Side-chain swaps in an antibody Fv directed at a DUF2188 domain-containing protein

The target is a bacterial DUF2188 domain-containing protein, with the sequence: MGKNQHVVPHNGKWAVRGEGNERVTKITLTQKEAIEIAEEIARHQKSNTKIHGKDGKIRAGNCYSHTEPHKN

The starting Fv, numbered sequentially along each chain, is: VH: EVQLVESGGGLVQPGGSLRLSCAASGFDMLYETMHWVRQAPGKGLEWVARIRTLSGRARYADSVKGRFTISADTSKNTAYLQMNSLRAEDTAVYYCARLDLYDEDDDKLNIYWGQGTLVTVSS VL: DIQMTQSPSSLSASVGDRVTITCRASQDISYGDYNGLAWYQQKPGKAPKLLIYWASRLQSGVPSRFSGSGSGTDFTLTISSLQPEDFATYYCQQFLSSRWTFGQGTKVEIK

Structure prediction before any mutation:
């Protein structure tokens, strides 16, 4: 079971970070691209996505920790 | 130290097939989006395809959809472009490319290009 | 897709001239304070060379006579004093979307 994947604001851009990691996995310009990457990682490793707003609060997410991926 | 090296180009007849390779070094392709861009002789740059390497999710230009397939093998750090049903208008230099955003400071990025491989589709 | 239109398609200029090339996107290519626009120089037989990214940021190793400006949909590449080695074709590119699109190119010929 892989780590949940967070989409976070990052220096005026967006990033994908595994839960509990200090280093981001990938930086993207747009939130849309970060969400796509986070969902692909979460789907691959059967974990969840957690999408943060610019204020840092979690606003959305998808669950892939079960055998059938959760659709957006 | 980042390097992209294309190979597999050559002369092929209309209706034929070729597979291009893009071998990457200096970075791990796993979470990347890899691109193919082509340039016909004397013409401009035309985006062809991209792939999200982890999922295999791909997108294609309308001009190649249904004929070309982009893929990646992350264990070999290599992207591929399978080109089927080739036409004379597919004659071009084919480049692979990758956009990279650096985290260290000042919003630095680069867009890395290989040197290209020539595909000639001619009778 | 986002169409990129360059103007002019070609130009001739003398060494020392100021050269201006424009690029228009069919829709806004900004995100926050960033514009997803790059400029390339390409010489015959060579891969494109990145000159400018984020519309205005000069790539390392590129001479300071190159500059970029603009935002949203309208962008400009300027060569302040044209040099003989600047004979090349120049392309703009949007990278806001991962479905990249390029301008048709501007060929700069030096008299």
């Amino acid at each position: 079971m892989g780590k949940n994947q967070h989409v976070v604001p990052h220096n005026g851009k967006w990033a994908v970070r595994g839960e509990g990691n200090e280093r981001v996995t990938k930086i993207t310009l747009t939130q849309k691209e970060a969400i796509e990457i986070a969902e692909e990682i979460a789907r691959h490793q059967k974990s969840n996505t957690k999408i943060h707003g610019k204020d840092g609060k979690i606003r959305a997410g998808n669950c892939y920790s079960h055998t059938e991926p959760h659709k957006n | 130290e980042v390097q992209l090296v294309e190979s597999g180009g050559g002369l092929v007849q209309p209706g034929g097939s070729l597979r291009l390779s893009c071998a990457a070094s200096g970075f791990d392709m796993l979470y990347e989006t890899m691109h193919w861009v082509r340039q016909a002789p004397g013409k401009g740059l035309e985006w062809v395809a991209r792939i999200r390497t982890l999922s295999g999710r791909a997108r294609y230009a309308d001009s190649v959809k249904g004929r070309f397939t982009i893929s990646a093998d992350t264990s070999k750090n290599t992207a591929y472009l399978q080109m089927n049903s080739l036409r004379a208008e597919d004659t071009a230099v084919y480049y692979c490319a990758r956009l990279d955003l650096y985290d260290e400071d000042d919003d630095k990025l680069n867009i890395y290009w290989g040197q290209g491989t020539l595909v000639t589709v001619s009778s | 897709d986002i169409q990129m239109t360059q103007s002019p398609s070609s130009l001739s200029a003398s060494v020392g001239d100021r050269v201006t090339i424009t690029c228009r996107a069919s829709q806004d290519i900004s995100y926050g304070d960033y514009n997803g626009l790059a400029w390339y120089q390409q010489k015959p037989g060579k891969a494109p060379k990145l000159l400018i990214y984020w519309a205005s940021r000069l790539q390392s190793g590129v001479p300071s006579r190159f500059s970029g400006s603009g935002s949203g949909t309208d962008f400009t590449l300027t060569i302040s004093s044209l040099q003989p080695e600047d004979f090349a074709t120049y392309y703009c590119q949007q990278f806001l979307s991962s479905r990249w699109t390029f301008g048709q190119g501007t060929k700069v010929e030096i008299k």

All structures and binding outcomes described here are computed predictions, not experimental measurements.

The first trial makes VL L96Q in the starting design, which serves as the reference until a variant improves on it. The variant's affinity is estimated to be far lower than that of the reference. VL L96, in CDR-L3, only grazes target L29 and T30, and with glutamine the complex cannot be modelled with confidence. So slight a contact does not explain so large a loss.

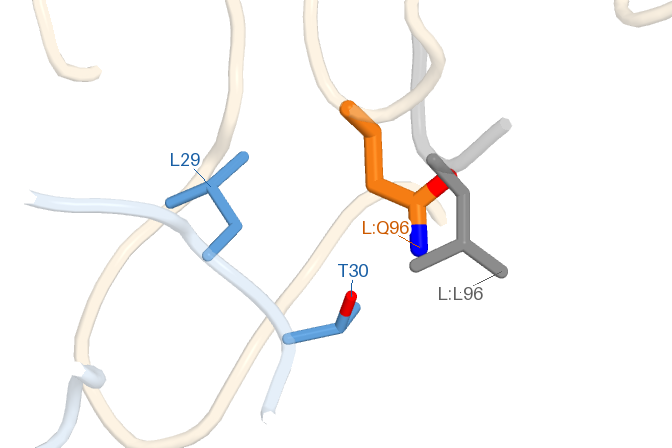
VL L96Q beside target L29 and T30, with the old side chain in gray, the new one in orange and target residues in blue. The close-ups each come from a single predicted structure, whose polar contacts are dashed; the text goes by what most predictions agree on, which may be fewer bonds.

With VH D105E and VL Y31D/F95Y, predicted binding is diminished. Of the original residues, only VL Y31 in CDR-L1 holds steady contacts: it lies against target W14, L29 and T30 and hydrogen-bonds to W14 and the Q31 backbone. Losing this ring is the likeliest cause, although the swap is not isolated and the variant has no reliable pose.

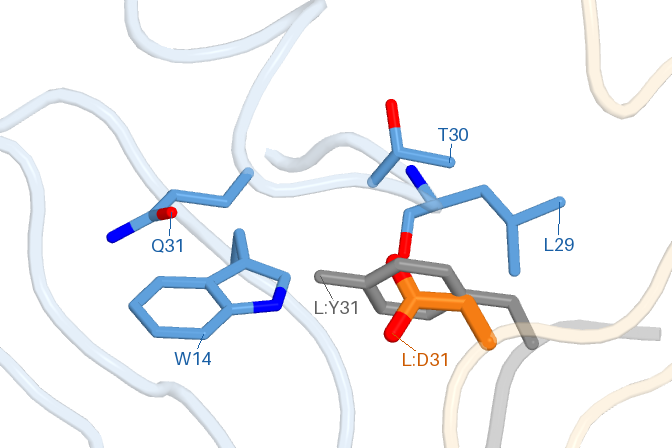
VL Y31D with target W14, L29, T30 and Q31.

VH R57Y/L101V/D107N gives a predicted loss of affinity. In the reference, VH R57 in CDR-H2 brushes target E40, while in CDR-H3 VH L101 rests on target I27 and T28 and VH D107 forms a salt bridge with target K13. The variant's placement is uncertain, and the loss cannot be assigned to any one swap.

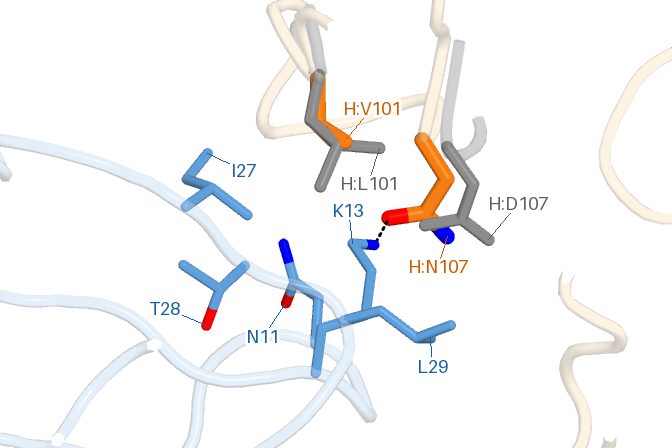
VH L101V/D107N with target N11, K13, I27, T28 and L29.

Combining VH D103N with VL Y31D/G32D makes modelled binding far weaker. VH D103, in CDR-H3, hydrogen-bonds to target H10 and lies against I27, whereas VL G32 has no steady partner. No dependable structure emerges, but the VL Y31 ring is again missing, and adjacent aspartates in CDR-L1 may be costly to bury near target W14 and L29.

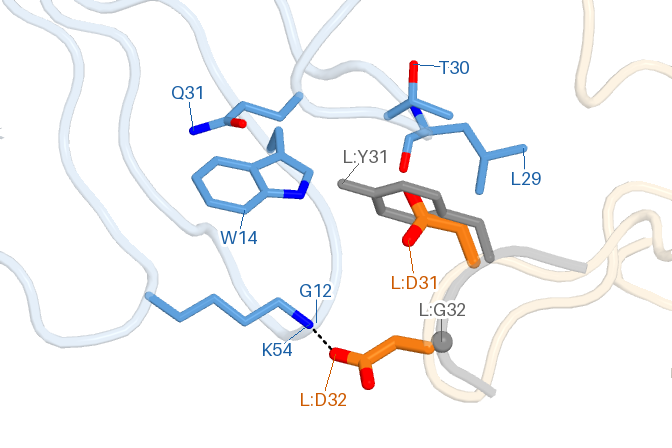
VL Y31D/G32D with target G12, W14, L29, T30, Q31 and K54.

As for VH Y31A/L54N, the Fv is expected to bind far worse. VH Y31 in CDR-H1 covers target T25 and I41, and VH L54 in CDR-H2 meets I41 and H44 on the target helix. The new contacts are unresolved, but a small alanine and a polar asparagine probably leave the hydrophobic I41 poorly covered.

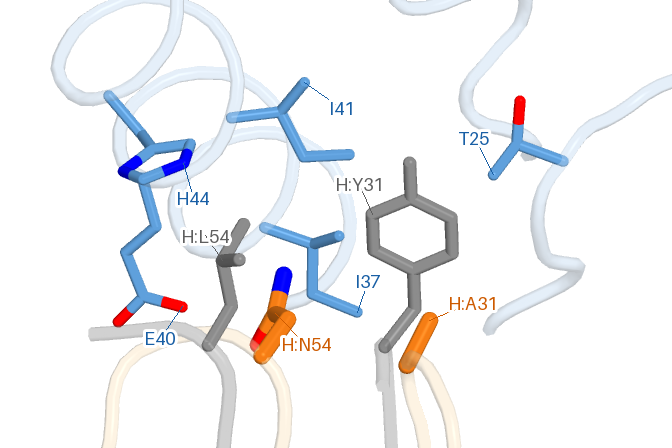
VH Y31A/L54N with target T25, I37, E40, I41 and H44.

The VL G32N variant's affinity is estimated to be higher than that of the reference. Where glycine has no steady contact, the asparagine hydrogen-bonds to the target G12 backbone and to K54, a role suited to an amide that both donates and accepts. Elsewhere, VH D103 gains contact with target V24, and VH D106 packs against and hydrogen-bonds to target N11. This variant becomes the reference.

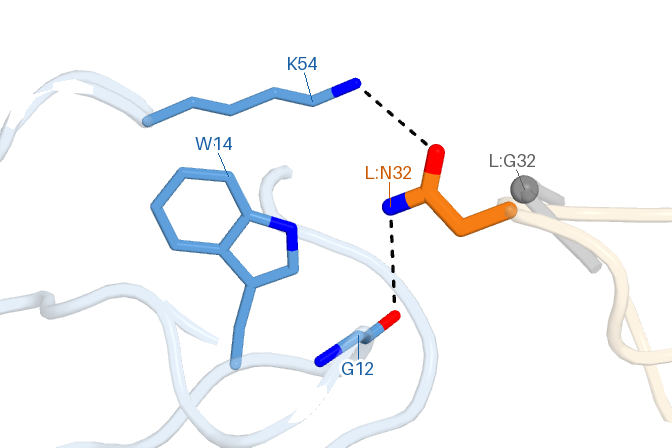
VL G32N with target G12, W14 and K54.

With VH E104D/D107N and VL Y34F, predicted binding is enhanced. VH D104 makes a backbone hydrogen bond to target N11 that the glutamate lacks, and VH N107 hydrogen-bonds to target K13, which the aspartate only skims in this reference. In CDR-L1, VL F34 keeps the packing on target G12, K13 and L29 but gives up the tyrosine's hydrogen bonds to K13 and the N11 backbone. VH D106 also releases target N11 and K13. No swap can be credited alone, and all three are carried forward.

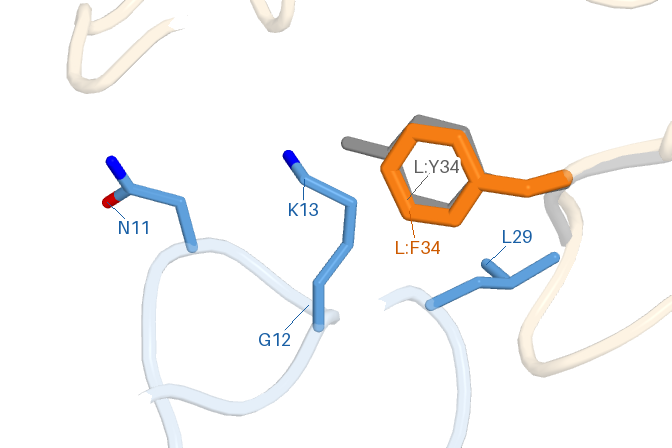
VL Y34F with target N11, G12, K13 and L29.

VL F34R gives a large predicted loss of affinity. Arginine touches target G12 and hydrogen-bonds to its backbone, but the packing on K13 and L29 disappears, as does the bond from VL N32 to target G12. The site appears to prefer a neutral ring to a positive charge beside the target lysine.

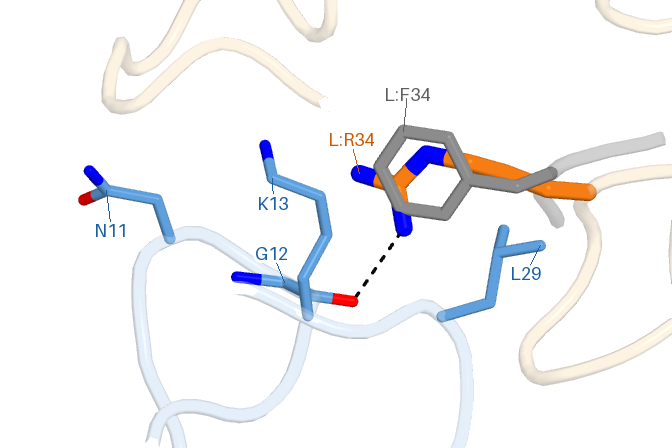
VL F34R with target N11, G12, K13 and L29.

VL Y31W makes computed binding far weaker, and the Fv can no longer be placed reliably. Tryptophan is aromatic, but it is bulkier than tyrosine and has no hydroxyl. Since the variants with aspartate here also fare worse, the site around target W14, L29, T30 and Q31 seems to need tyrosine's particular shape and hydrogen bonding.

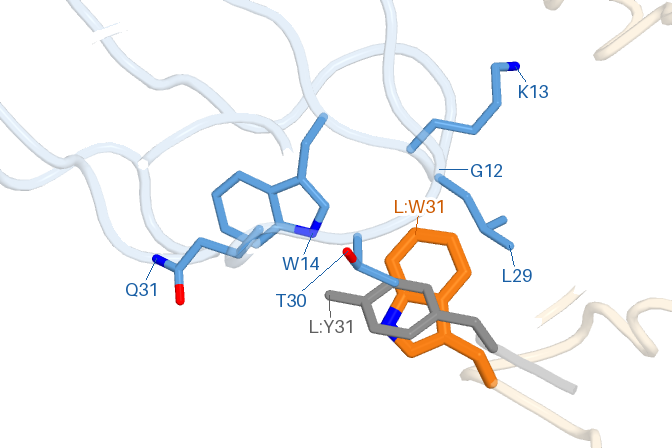
VL Y31W with target G12, K13, W14, L29, T30 and Q31.

As for VH E32Y, the Fv ends up with far worse predicted binding. VH E32, in CDR-H1, forms a salt bridge with target K26. The variant yields no trustworthy pose, but a neutral tyrosine cannot keep that charge pair, which plausibly accounts for the loss.

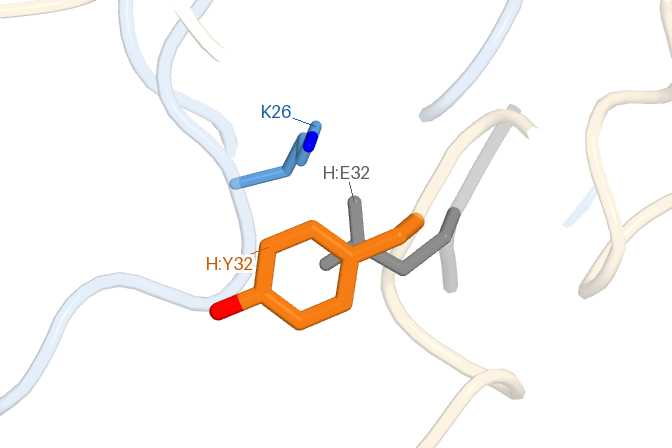
VH E32Y, laid onto the reference pose, with target K26.

The VH N107L variant's affinity is estimated to be far below that of the reference. Leucine cannot make the asparagine's hydrogen bond to target K13 and only brushes N11 and K13. VL W54 also loses its packing on target K13, and VH R52 on target I37, although VH D105 gains a hydrogen bond to target N11. This position evidently favors a polar partner for the lysine.

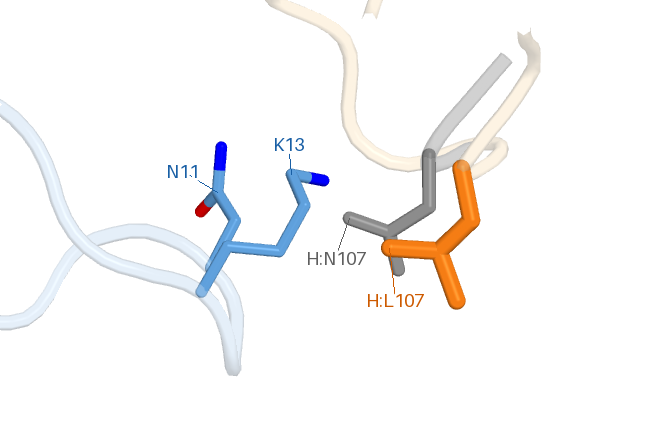
VH N107L with target N11 and K13.

With VH L101F, modelled binding is enhanced. Like leucine, phenylalanine lies on target I27 and T28, but it trades L29 for K13, whose long aliphatic stem may suit a broad ring. VH N107 gains a hydrogen bond to the target N11 backbone, and VH R98 no longer sits close to the like charge of target K26, though VH D103 loses target V24. The swap joins the reference.

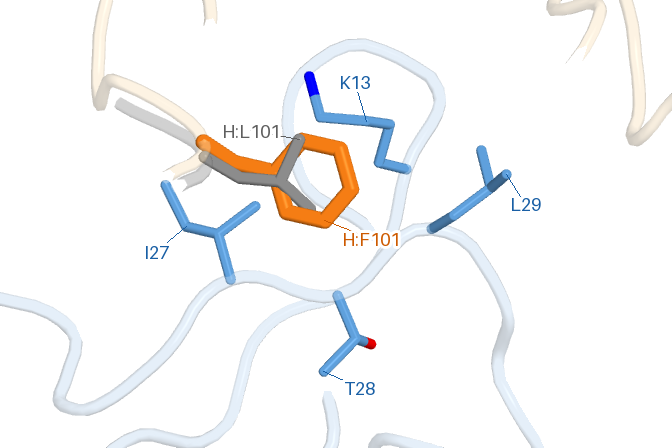
VH L101F with target K13, I27, T28 and L29.

VH Y31E/R57K brings a large predicted loss of affinity. The glutamate still reaches target I41 but loses the tyrosine's contact with T25. VH R57 by now forms a salt bridge with target E40, which lysine scarcely reaches despite its equal charge. VH R98 also returns near target K26, and VH N107 loses its bond to target N11. Either swap, or both, could be responsible.

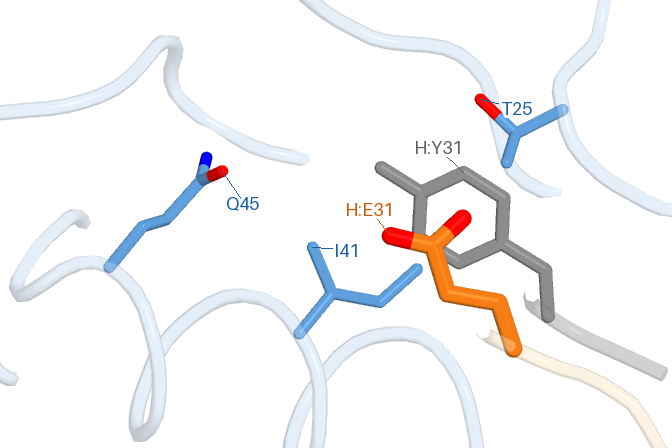
VH Y31E with target T25, I41 and Q45.

Pairing VH F101I with VL N32D makes predicted binding far weaker. The first swap removes the ring lying on target K13, I27 and T28, and the second replaces the amide bonded to target G12 and K54. Aspartate's side chain could not donate a hydrogen bond to the G12 backbone, but without a credible pose this explanation is tentative.

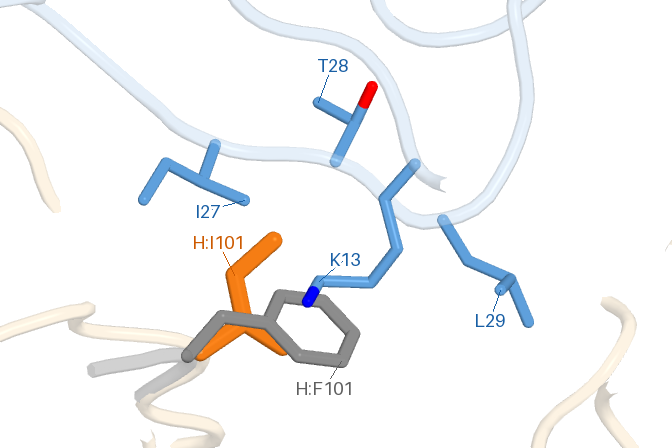
VH F101I, laid onto the reference pose, with target K13, I27, T28 and L29.

As for VH F101I/N107D with VL N35Q, the Fv is expected to bind about as well as before, and the reference is unchanged. Isoleucine keeps the ring's partners and adds target L29, while aspartate replaces the hydrogen bonds to target N11 and K13 with a salt bridge to K13. Neither residue at VL 35 makes steady contact. Target K26 gains a salt bridge with VH D100 but is again near VH R98. Isoleucine is thus tolerated here, which points to VL N32D as the cause of the previous loss, unless the accompanying swaps compensate.

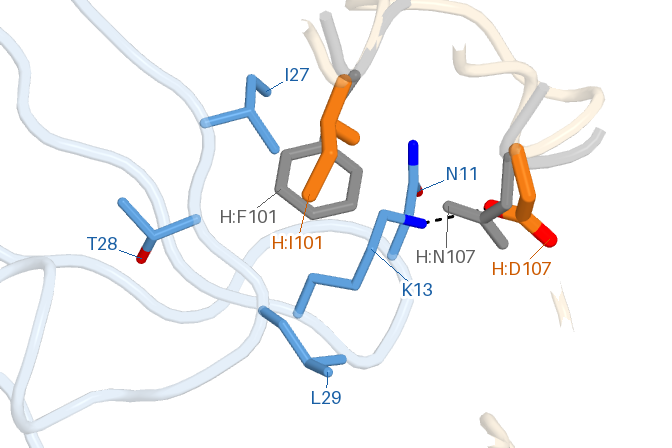
VH F101I/N107D with target N11, K13, I27, T28 and L29.

The affinity of the variant carrying VH T53P and VL G36A is estimated to be higher than that of the reference, and both swaps are kept. VH 53, in CDR-H2, makes no steady contact before or after, and VL A36, in CDR-L1, adds only a glancing touch on target L29. The contacts do not explain the gain, although proline and alanine both restrict the backbone and might steady their loops.

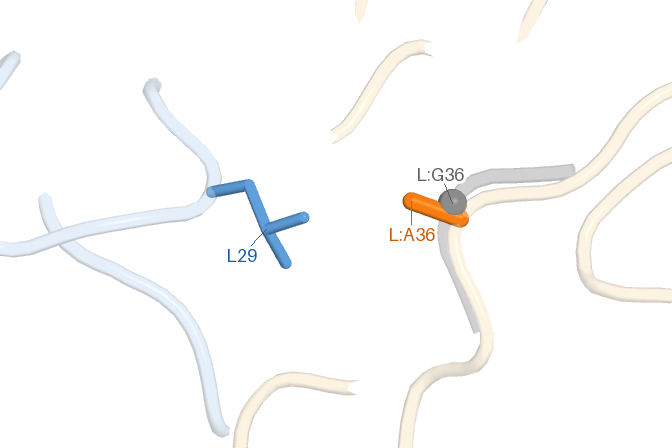
VL G36A with target L29.

The best design carries VH T53P/L101F/E104D/D107N and VL G32N/Y34F/G36A. It has a confidently modelled interface and is predicted to bind far better than the starting Fv. Its sequence is: VH: EVQLVESGGGLVQPGGSLRLSCAASGFDMLYETMHWVRQAPGKGLEWVARIRPLSGRARYADSVKGRFTISADTSKNTAYLQMNSLRAEDTAVYYCARLDFYDDDDNKLNIYWGQGTLVTVSS VL: DIQMTQSPSSLSASVGDRVTITCRASQDISYNDFNALAWYQQKPGKAPKLLIYWASRLQSGVPSRFSGSGSGTDFTLTISSLQPEDFATYYCQQFLSSRWTFGQGTKVEIK

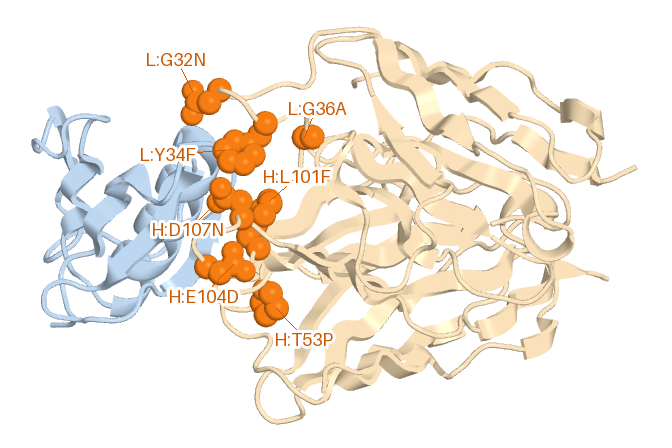
The final complex, with the target in pale blue, the Fv in pale orange and side chains that differ from the start as orange spheres.

The predictions favor a binder that covers the target's nonpolar surfaces with well-fitted side chains: tyrosine at VL 31 against target W14, L29 and T30, a neutral ring at VL 34 over G12, K13 and L29, and phenylalanine, or possibly isoleucine, at VH 101 on K13, I27 and T28. On the target helix, VH Y31 and L54 cover I41 and VH R57 pairs with E40, although these are tested only in combination. VH R52, VH S55 and VL W54 also line the interface but are never varied.

Around this packing, the predictions favor matched polar partners: glutamate at VH 32 for target K26, asparagine at VL 32 for target G12 and K54, and asparagine, or perhaps aspartate, at VH 107 for target K13. They argue against replacing the contacting rings with charged residues, enlarging VL Y31, removing the charge of VH E32, placing leucine at VH 107, or exchanging the seemingly peripheral VL L96 for glutamine.